# Antibody replacements against a KH domain

The target was the KH domain of polyribonucleotide nucleotidyltransferase from Thermus thermophilus.

Target sequence: PRILSLKVPVEKIGLVIGPGGKNVRALEELGVEVDIEEDGTVRIYSSDLNAALEAKKRIEDLTREAK

Starting antibody Fv, numbered sequentially along each chain: VH: EVQLVESGGGLVQPGGSLRLSCAASGFYFKTYYMNWVRQAPGKGLEWVGEIKKKSDSYTTHYAESVKGRFTISRDDSKNSLYLQMNSLKTEDTAVYYCARSRRYKYGDYSYNGGFDPWGQGTTVTVSS VL: DIVMTQTPLSLSVTPGQPASISCKSSQSLRDNKDNTLLNWVLQKPGQSPQRLIYEVSYRGSGVPDRFSGSGSGTDFTLKISRVEAEDVGVYYCMQTLKLTTFGQGTKLEIK

The predicted pose of the binder on its target:
């Protein structure tokens, strides 16, 4: 099992979840378990490292600051 | 590897008390609402109650059939959920399951994944 | 409390044939953000319950795609496109809009 974590800005937690939970569902379809704390800490649990890294990348992309 | 394991079931006389525990692993316990659900022999599922998370002041709700007799609590530092059952009756005889509410709600966004996972259950028998 | 009514309460199905289970709620299960909080739970013989479907139509992790859910408002349906021996058990609908309640259960058997 692998546990990855990252911190997102609190105001961007909604982007990680997405409208109607759309983004969380898409992440979990990779086969990962995602936990989101109110302080912006996101934890990714998976037995597949590639799935966990993909989930992390998607969360980073969703919360990337505009230039 | 998300897992819930109940314990503490046993045989107790009517009017007695029993405390059940549910140990959680493989997920960040403190961000989730937790539930107790029971199933009398040969019967369907009956929700017993819920306990919310810290940011919701650990508010509890109970089915009318157990209100005033059962108390749900949790210890986030121990990843544990508890059910204190007092004034037990024969109709409380059941397998008791704990279950995680798979739910996120932040502002206008939500994910409502039902109950996942469920534990294996612990058996309570209330009999003279 | 929201009353959940399942039909049929039991059914026998020849392997490979479809099955359909209805669930009706006493009030709408739609929340103010247009989510519909209807779930399906399966309890196989001798096992604990397991999540099958959430939010009407989304399959839980590991649930085969022969299971599908549909419906809206107060009327919901669970379908199994081709029943297999491992699908035997009791199916419950469950709402989480208000204090959680379950339907009576539908026992699926192989004939």
């Amino acid at each position: 099992p692998r546990i990855l974590s990252l911190k997102v800005p609190v105001e961007k937690i909604g982007l990680v979840i997405g409208p109607g939970g759309k983004n969380v569902r898409a992440l979990e379809e990779l086969g990962v378990e995602v936990d989101i704390e109110e302080d912006g800490t996101v934890r990714i649990y998976s037995s597949d490292l590639n799935a966990a890294l993909e989930a992390k990348k998607r969360i980073e992309d969703l919360t990337r600051e505009a230039k | 590897e998300v897992q819930l394991v109940e314990s503490g079931g046993g045989l107790v006389q009517p009017g007695g008390s029993l405390r059940l525990s549910c140990a959680a692993s493989g997920f960040y316990f403190k961000t989730y609402y937790m539930n107790w659900v029971r199933q009398a022999p040969g019967k369907g599922l009956e929700w017993v109650g819920e306990i919310k998370k810290k940011s919701d002041s650990y508010t509890t709700h109970y089915a009318e059939s157990v209100k005033g007799r059962f108390t749900i609590s949790r210890d986030d530092s121990k990843n544990s959920l508890y059910l204190q059952m007092n004034s037990l009756k024969t109709e409380d005889t059941a397998v008791y399951y704990c279950a995680r509410s798979r739910r996120y709600k932040y502002g206008d966004y939500s994910y409502n994944g039902g109950f996942d996972p469920w534990g294996q259950g612990t058996t309570v028998t209330v009999s003279s | 409390d929201i009353v959940m009514t399942q039909t049929p309460l039991s059914l026998s199905v020849t392997p490979g044939q479809p099955a359909s289970i209805s669930c009706k709620s006493s009030q709408s299960l739609r929340d103010n953000k247009d989510n519909t909080l209807l779930n399906w739970v399966l309890q196989k013989p001798g096992q604990s319950p397991q999540r099958l479907i959430y939010e009407v139509s989304y399959r839980g992790s590991g649930v085969p795609d022969r299971f599908s859910g549909s419906g809206s408002g107060t009327d919901f349906t669970l379908k199994i496109s081709r029943v297999e021996a491992e699908d035997v058990g009791v199916y419950y609908c469950m709402q989480t809009l208000k204090l959680t309640t379950f339907g009576q259960g539908t026992k699926l058997e192989i004939k």

All structures and binding effects here were computed, so experiments might show something different.

## Tyrosine in place of light-chain Asp34

This CDR-L1 replacement raised predicted affinity. Aspartate had made no steady contact, whereas tyrosine lay against target Pro19 and Gly20. Proline and glycine offer a ring and exposed backbone for an aromatic group to cover, which probably outweighed the lost hydrogen bond from heavy-chain Arg102 to the target Val34 backbone. The mutant became the current lead.

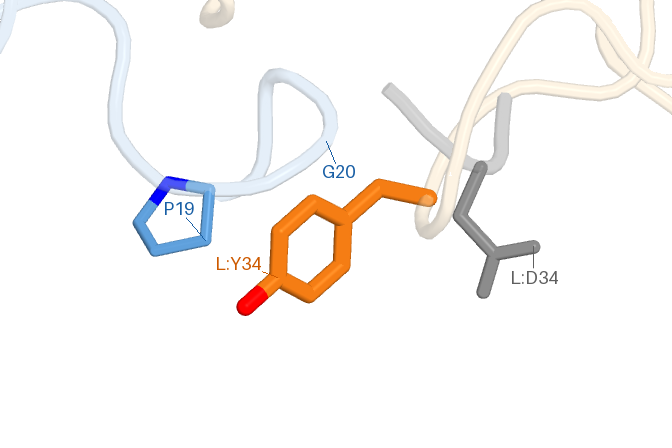
Tyrosine (orange) in place of light-chain Asp34 (gray, overlaid on the new pose), beside target Pro19 and Gly20 (blue). Here and below, any dashes link polar atoms that lie close in one sampled model; a bond that most other predictions lack is treated as absent in the text.

## Valine in place of heavy-chain Thr31, threonine in place of heavy-chain Tyr111

This pair amounted to a large downgrade in predicted binding. In CDR-H1, Thr31 had hydrogen-bonded to target Asp35. In CDR-H3, Tyr111 had covered target Gly21, Val24 and Arg25 and bonded to Glu28. Valine lacks a hydroxyl and threonine lacks the ring's reach, but the mutant could not be placed reliably, leaving its contacts unknown. Neither replacement was kept.

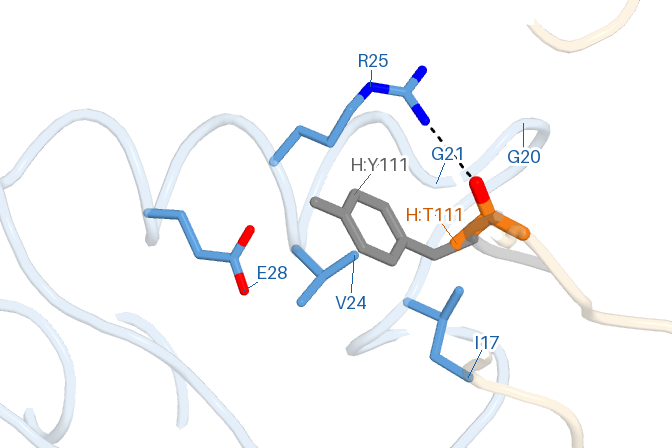
Threonine in place of heavy-chain Tyr111, with target Gly21, Val24, Arg25 and Glu28.

## Arginine in place of heavy-chain Tyr32, glutamate in place of heavy-chain Lys105

With both applied, binding was expected to strengthen. Tyr32 in CDR-H1 had rested against target Asp35, and arginine turned that contact into a salt bridge. Position 105 in CDR-H3 only grazed target Ile17 before and after. The bridge seemed the likelier contributor, though it was not isolated. Both replacements entered the current lead.

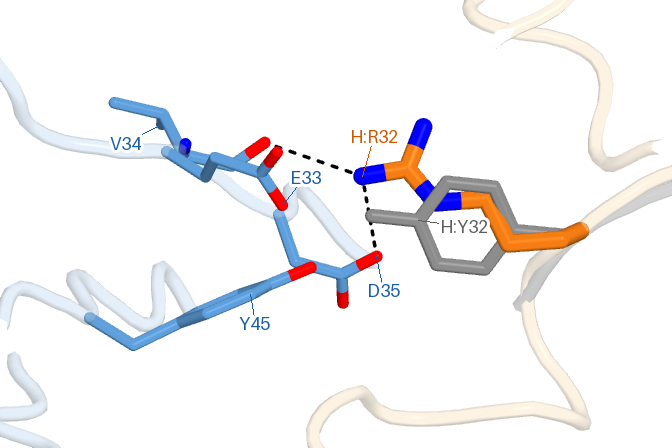
Arginine in place of heavy-chain Tyr32, with target Glu33, Val34 and Asp35.

## Tryptophan in place of heavy-chain Tyr104, glycine in place of light-chain Asn35

In this mutant, the modelled hold on the target was much weaker. Tyr104 in CDR-H3 had contacted target Val24, Val34 and Asp35 and bonded to the Val34 backbone; tryptophan met Ile17 and Ile36 instead. Glycine removed a CDR-L1 hydrogen bond to target Gly20, and light-chain Tyr34 lost its packing. Extra bulk, a looser loop or both could have been responsible. The pair was dropped.

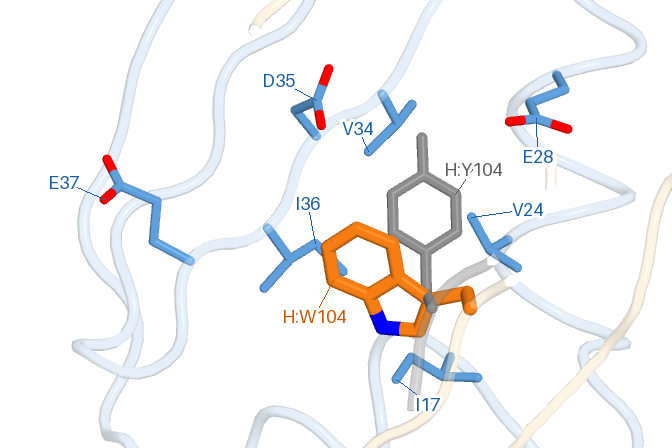
Tryptophan in place of heavy-chain Tyr104, with target Ile17, Val24, Val34 and Ile36.

## Tyrosine in place of heavy-chain Arg32, aspartate and phenylalanine in place of light-chain Tyr34 and Tyr58

Under these replacements, predicted affinity fell sharply. The two reversions traded the salt bridge with target Asp35 for a hydrogen bond and uncovered Pro19 and Gly20. Phenylalanine in CDR-L2 still touched target Arg25 but lacked the hydroxyl that had bonded to it. Undoing earlier gains probably contributed, and the current lead stood.

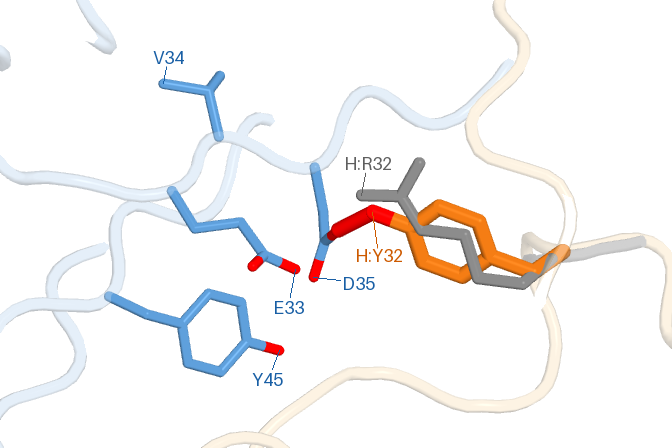
Tyrosine in place of heavy-chain Arg32, with target Glu33, Val34 and Asp35.

## Glutamine and tyrosine in place of heavy-chain Tyr28 and Thr31

With these CDR-H1 replacements built in, the antibody was predicted to be a looser partner. Glutamine exchanged a hydrogen bond to target Arg43 for bonds to Asp35 and Glu37. Tyrosine at 31 still touched target Glu37 but lost threonine's bond to Asp35. With further contacts gained elsewhere, the decline had no clear explanation. Neither was retained.

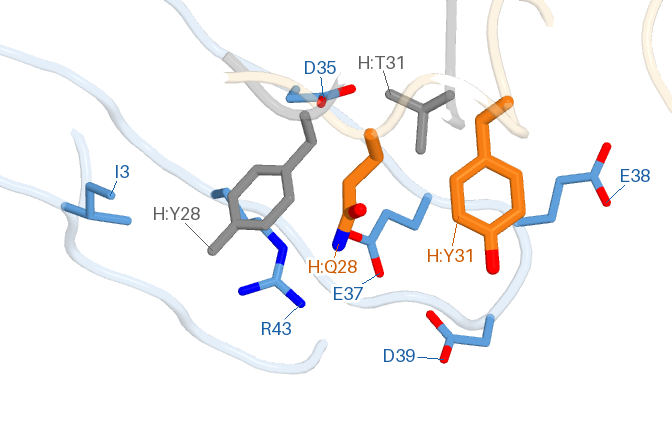
Glutamine and tyrosine in place of heavy-chain Tyr28 and Thr31, with target Asp35, Glu37 and Arg43.

## Isoleucine in place of heavy-chain Arg32, glutamine in place of light-chain Tyr58

For this mutant, the affinity prediction was down. Glutamine preserved both packing and hydrogen bonding with target Arg25, but nonpolar isoleucine scarcely reached target Asp35. The missing salt bridge was a plausible cause, although other contacts shifted too. The current lead was unchanged.

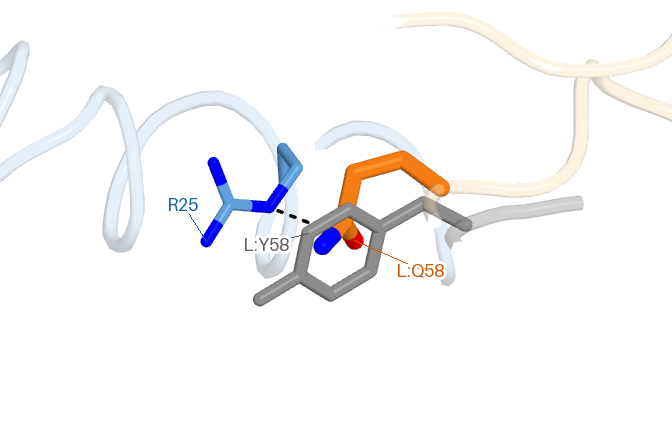
Glutamine in place of light-chain Tyr58, with target Arg25.

## Serine in place of heavy-chain Arg32, phenylalanine and tryptophan in place of light-chain Tyr34 and Tyr54

Together these counted as a major downgrade to computed binding. Short serine lost the bridge to target Asp35, and phenylalanine left target Pro19 and only brushed Gly20. Tryptophan at framework position 54 still lay against target Arg25. An aromatic ring at light-chain 34 thus did not guarantee packing in this combination, which was discarded.

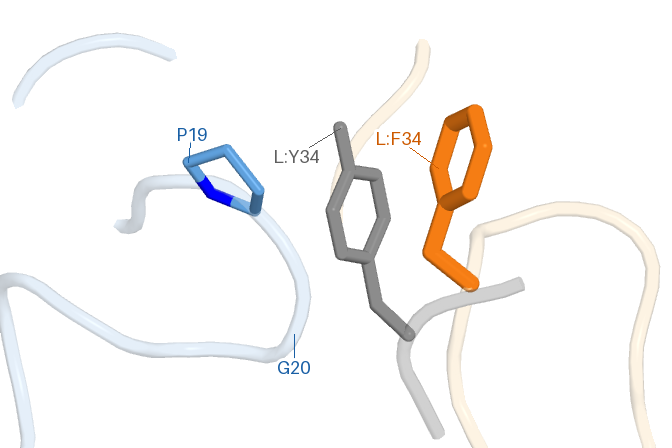
Phenylalanine in place of light-chain Tyr34, with target Pro19 and Gly20.

## Histidine, asparagine and glutamate in place of heavy-chain Lys53, Ser55 and Arg102

When these were applied, binding was predicted to weaken. In CDR-H2, histidine lost lysine's salt bridge to target Glu38, while asparagine maintained a hydrogen bond there. Arg102 in CDR-H3 had bridged target Glu28 and Glu33; glutamate put a negative charge beside both. Poorer charge matching probably explained the result, and none was kept.

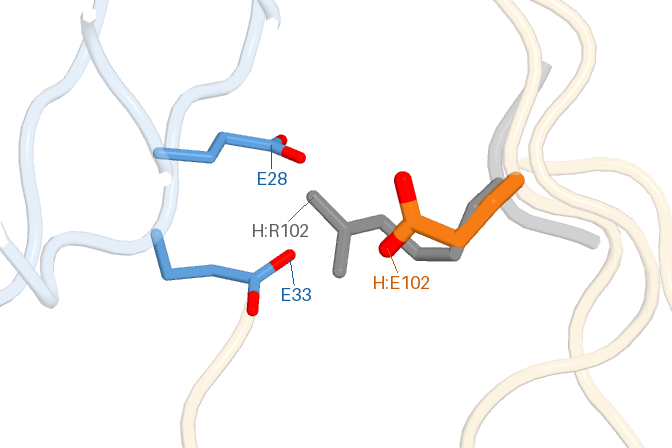
Glutamate in place of heavy-chain Arg102, with target Glu28 and Glu33.

## Arginine in place of light-chain Tyr54

This mutant's predicted grip was far weaker. Tyrosine had offered target Arg25 a neutral ring to rest on. Arginine kept contact but brought two positive charges together, suggesting repulsion. Heavy-chain Tyr106 also lost target Val10, and light-chain Asn35 lost its bond to target Gly20. The current lead kept tyrosine.

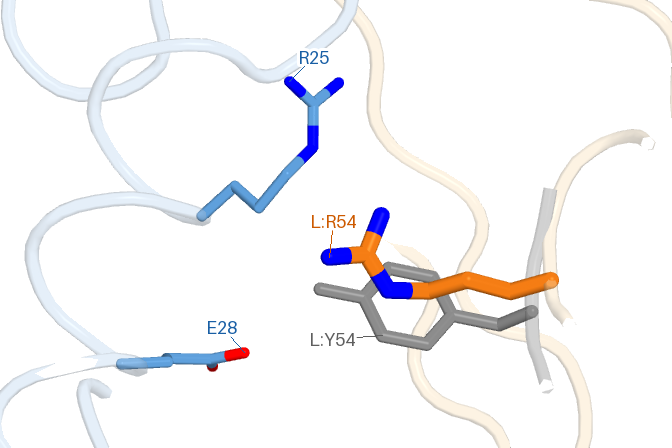
Arginine in place of light-chain Tyr54, with target Arg25 and Glu28.

## Serine in place of heavy-chain Arg32, aspartate and phenylalanine in place of light-chain Tyr34 and Tyr58

Under this combination, computed affinity moved steeply downward. Serine gave up the bridge to target Asp35, aspartate left Pro19 and Gly20 uncovered, and phenylalanine lost the hydrogen bond to Arg25. Three separate patches suffered at once, so blame could not be apportioned. The mutant was set aside.

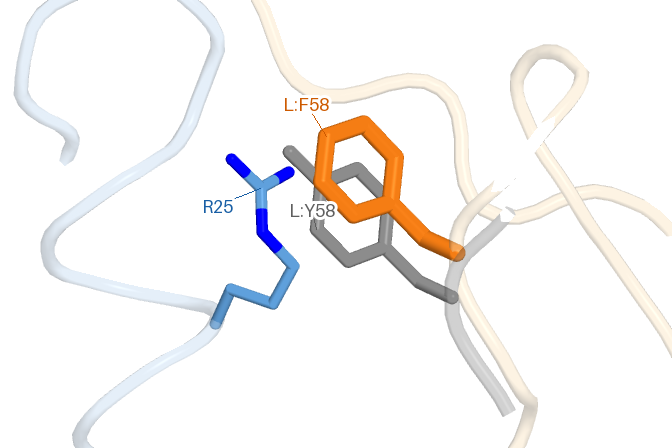
Phenylalanine in place of light-chain Tyr58, with target Arg25.

## Threonine, arginine and histidine in place of heavy-chain Tyr28, Lys30 and Tyr106

Carrying these replacements, the antibody was modelled as a tighter partner. Tyr28 had engaged target Arg43; the smaller threonine hydrogen-bonded to Asp35 and Tyr45 instead. Lys30 in CDR-H1 had lacked a steady partner, whereas arginine bridged to target Glu37, despite lying near positive Arg43.

Histidine in CDR-H3 retained the bond to the target Val10 backbone, while its packing shifted from Val10 and Ile13 to Ile13 and Gly14. Better polar matching along the acidic strand may have helped, but no replacement was tested alone. All three joined the current lead.

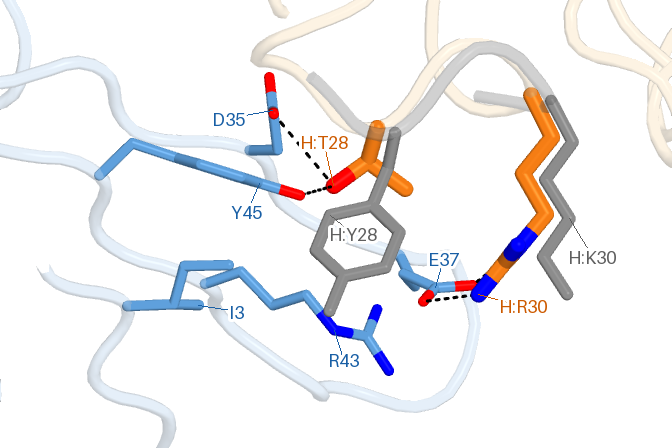
Threonine and arginine in place of heavy-chain Tyr28 and Lys30, with target Asp35, Glu37, Arg43 and Tyr45.

## Lysine in place of heavy-chain Arg32

This replacement lowered predicted affinity. Lysine preserved the salt bridge to target Asp35 but lost arginine's hydrogen bond to the Val34 backbone, and heavy-chain Thr28 lost a bond to target Asp35. Charge alone seemed insufficient: arginine's broad guanidinium group can span neighbouring acceptors. Arginine stayed.

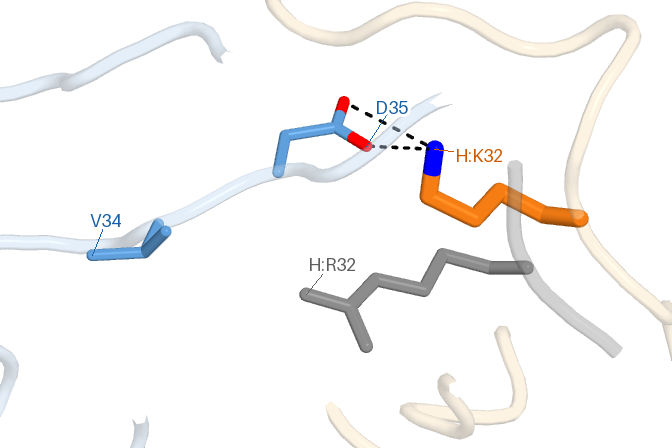
Lysine in place of heavy-chain Arg32, with target Val34 and Asp35.

## Lysine and tyrosine in place of heavy-chain Thr28 and Lys53, threonine in place of light-chain Asn35

This set represented a large downgrade in expected binding. Lysine at 28 lost threonine's side-chain bonds to target Asp35 and Tyr45 and sat beside positive Arg43. Tyrosine at 53 forfeited the bridge to target Glu38. Light-chain 35 hardly touched target Gly20 either way, making the heavy-chain changes the likelier causes. None was carried forward.

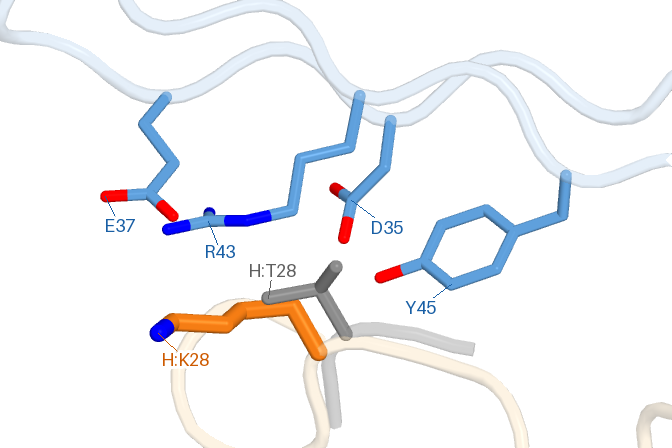
Lysine in place of heavy-chain Thr28, with target Asp35, Arg43 and Tyr45.

## Leucine in place of heavy-chain Tyr104, phenylalanine in place of light-chain Tyr54 and Tyr58

With all three applied, binding was expected to stay about the same. Both phenylalanines still lay against target Arg25, suggesting that the hydroxyls were dispensable here. Leucine kept only target Val24, giving up Ile17, Ile36 and hydrogen bonds to Glu28 and Val34. The contacts did not explain why this cost so little. The current lead remained.

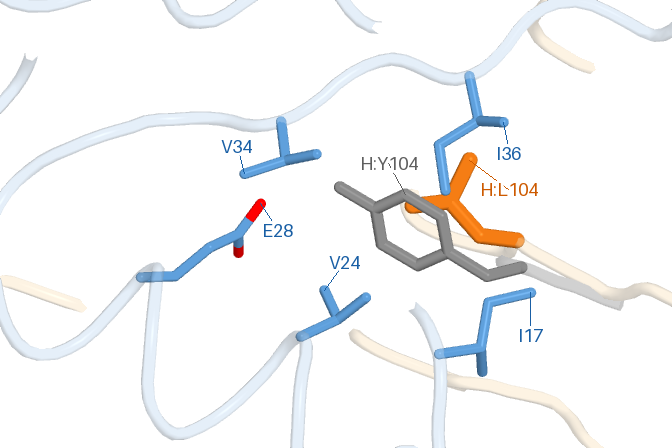
Leucine in place of heavy-chain Tyr104, with target Ile17, Val24, Glu28 and Val34.

## Leucine in place of heavy-chain Tyr111, lysine in place of light-chain Tyr54

In this mutant, the computed hold was much weaker. Tyr111 had spanned target Gly21, Val24, Arg25 and Glu28, hydrogen-bonding to the last; leucine reached only Val24. Lysine left target Arg25 and bridged to Glu28. That bridge apparently could not compensate for removing two rings from this helix, and the pair was rejected.

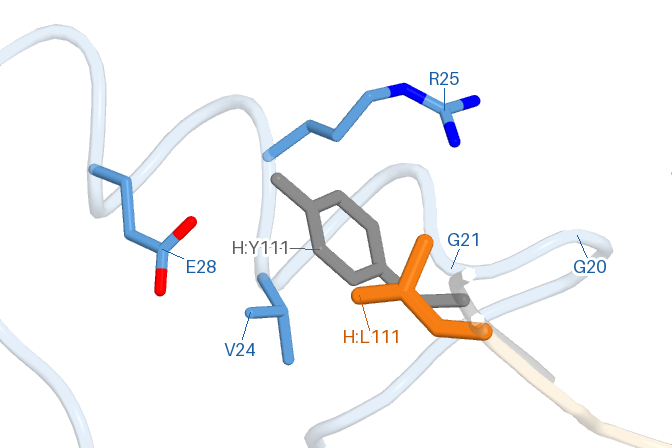
Leucine in place of heavy-chain Tyr111, with target Gly21, Val24, Arg25 and Glu28.

## Proline and glutamate in place of heavy-chain Arg30 and Arg102, aspartate in place of light-chain Tyr58

Under these replacements, predicted affinity dropped markedly. Proline lost the bridge to target Glu37, and aspartate lost contact with target Arg25. Glutamate replaced bridges to target Glu28 and Glu33 with a like-charge approach to Glu28. Heavy-chain Thr28 also shifted its bonds from target Asp35 to Glu33. The losses probably compounded, and the current lead stood.

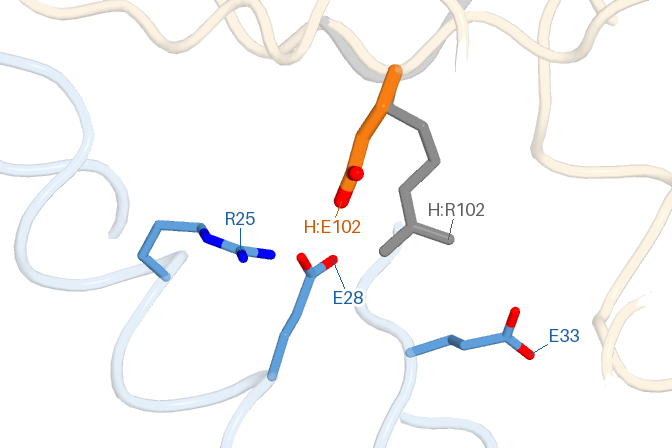
Glutamate in place of heavy-chain Arg102, with target Arg25, Glu28 and Glu33.

## The final design and what the predictions favored

The best design carried heavy-chain Thr28, Arg30, Arg32, Glu105 and His106 with light-chain Tyr34. It was predicted to bind far better than the start, with a confidently modelled interface.

Final sequence: VH: EVQLVESGGGLVQPGGSLRLSCAASGFTFRTRYMNWVRQAPGKGLEWVGEIKKKSDSYTTHYAESVKGRFTISRDDSKNSLYLQMNSLKTEDTAVYYCARSRRYEHGDYSYNGGFDPWGQGTTVTVSS VL: DIVMTQTPLSLSVTPGQPASISCKSSQSLRDNKYNTLLNWVLQKPGQSPQRLIYEVSYRGSGVPDRFSGSGSGTDFTLKISRVEAEDVGVYYCMQTLKLTTFGQGTKLEIK

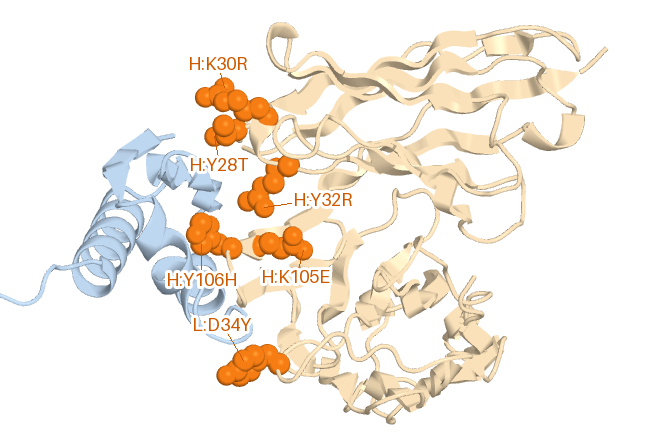
The final complex, with the target pale blue, the antibody pale orange and side chains differing from the start as orange spheres.

The predictions favored positive side chains facing the target's acidic residues: heavy-chain Arg30 at Glu37, Arg32 at Asp35, Lys53 at Glu38, Arg100 at Glu33, and Arg102 at Glu28 and Glu33. The evidence was most direct at heavy-chain 32, where even lysine fell short. Small, polar heavy-chain Thr28 complemented this network.

Elsewhere they favored aromatic rings: light-chain Tyr34 over target Pro19 and Gly20, heavy-chain Tyr111 along the helix bearing target Val24 and Glu28, and neutral rings at light-chain 54 and 58 against target Arg25. Heavy-chain 104 tolerated leucine in one combination, whereas a combination containing tryptophan fared poorly.

They argued against shrinking heavy-chain Tyr111 and against pairing like charges, as with glutamate at heavy-chain 102, lysine at heavy-chain 28 or arginine at light-chain 54, although only the last of these was tested alone.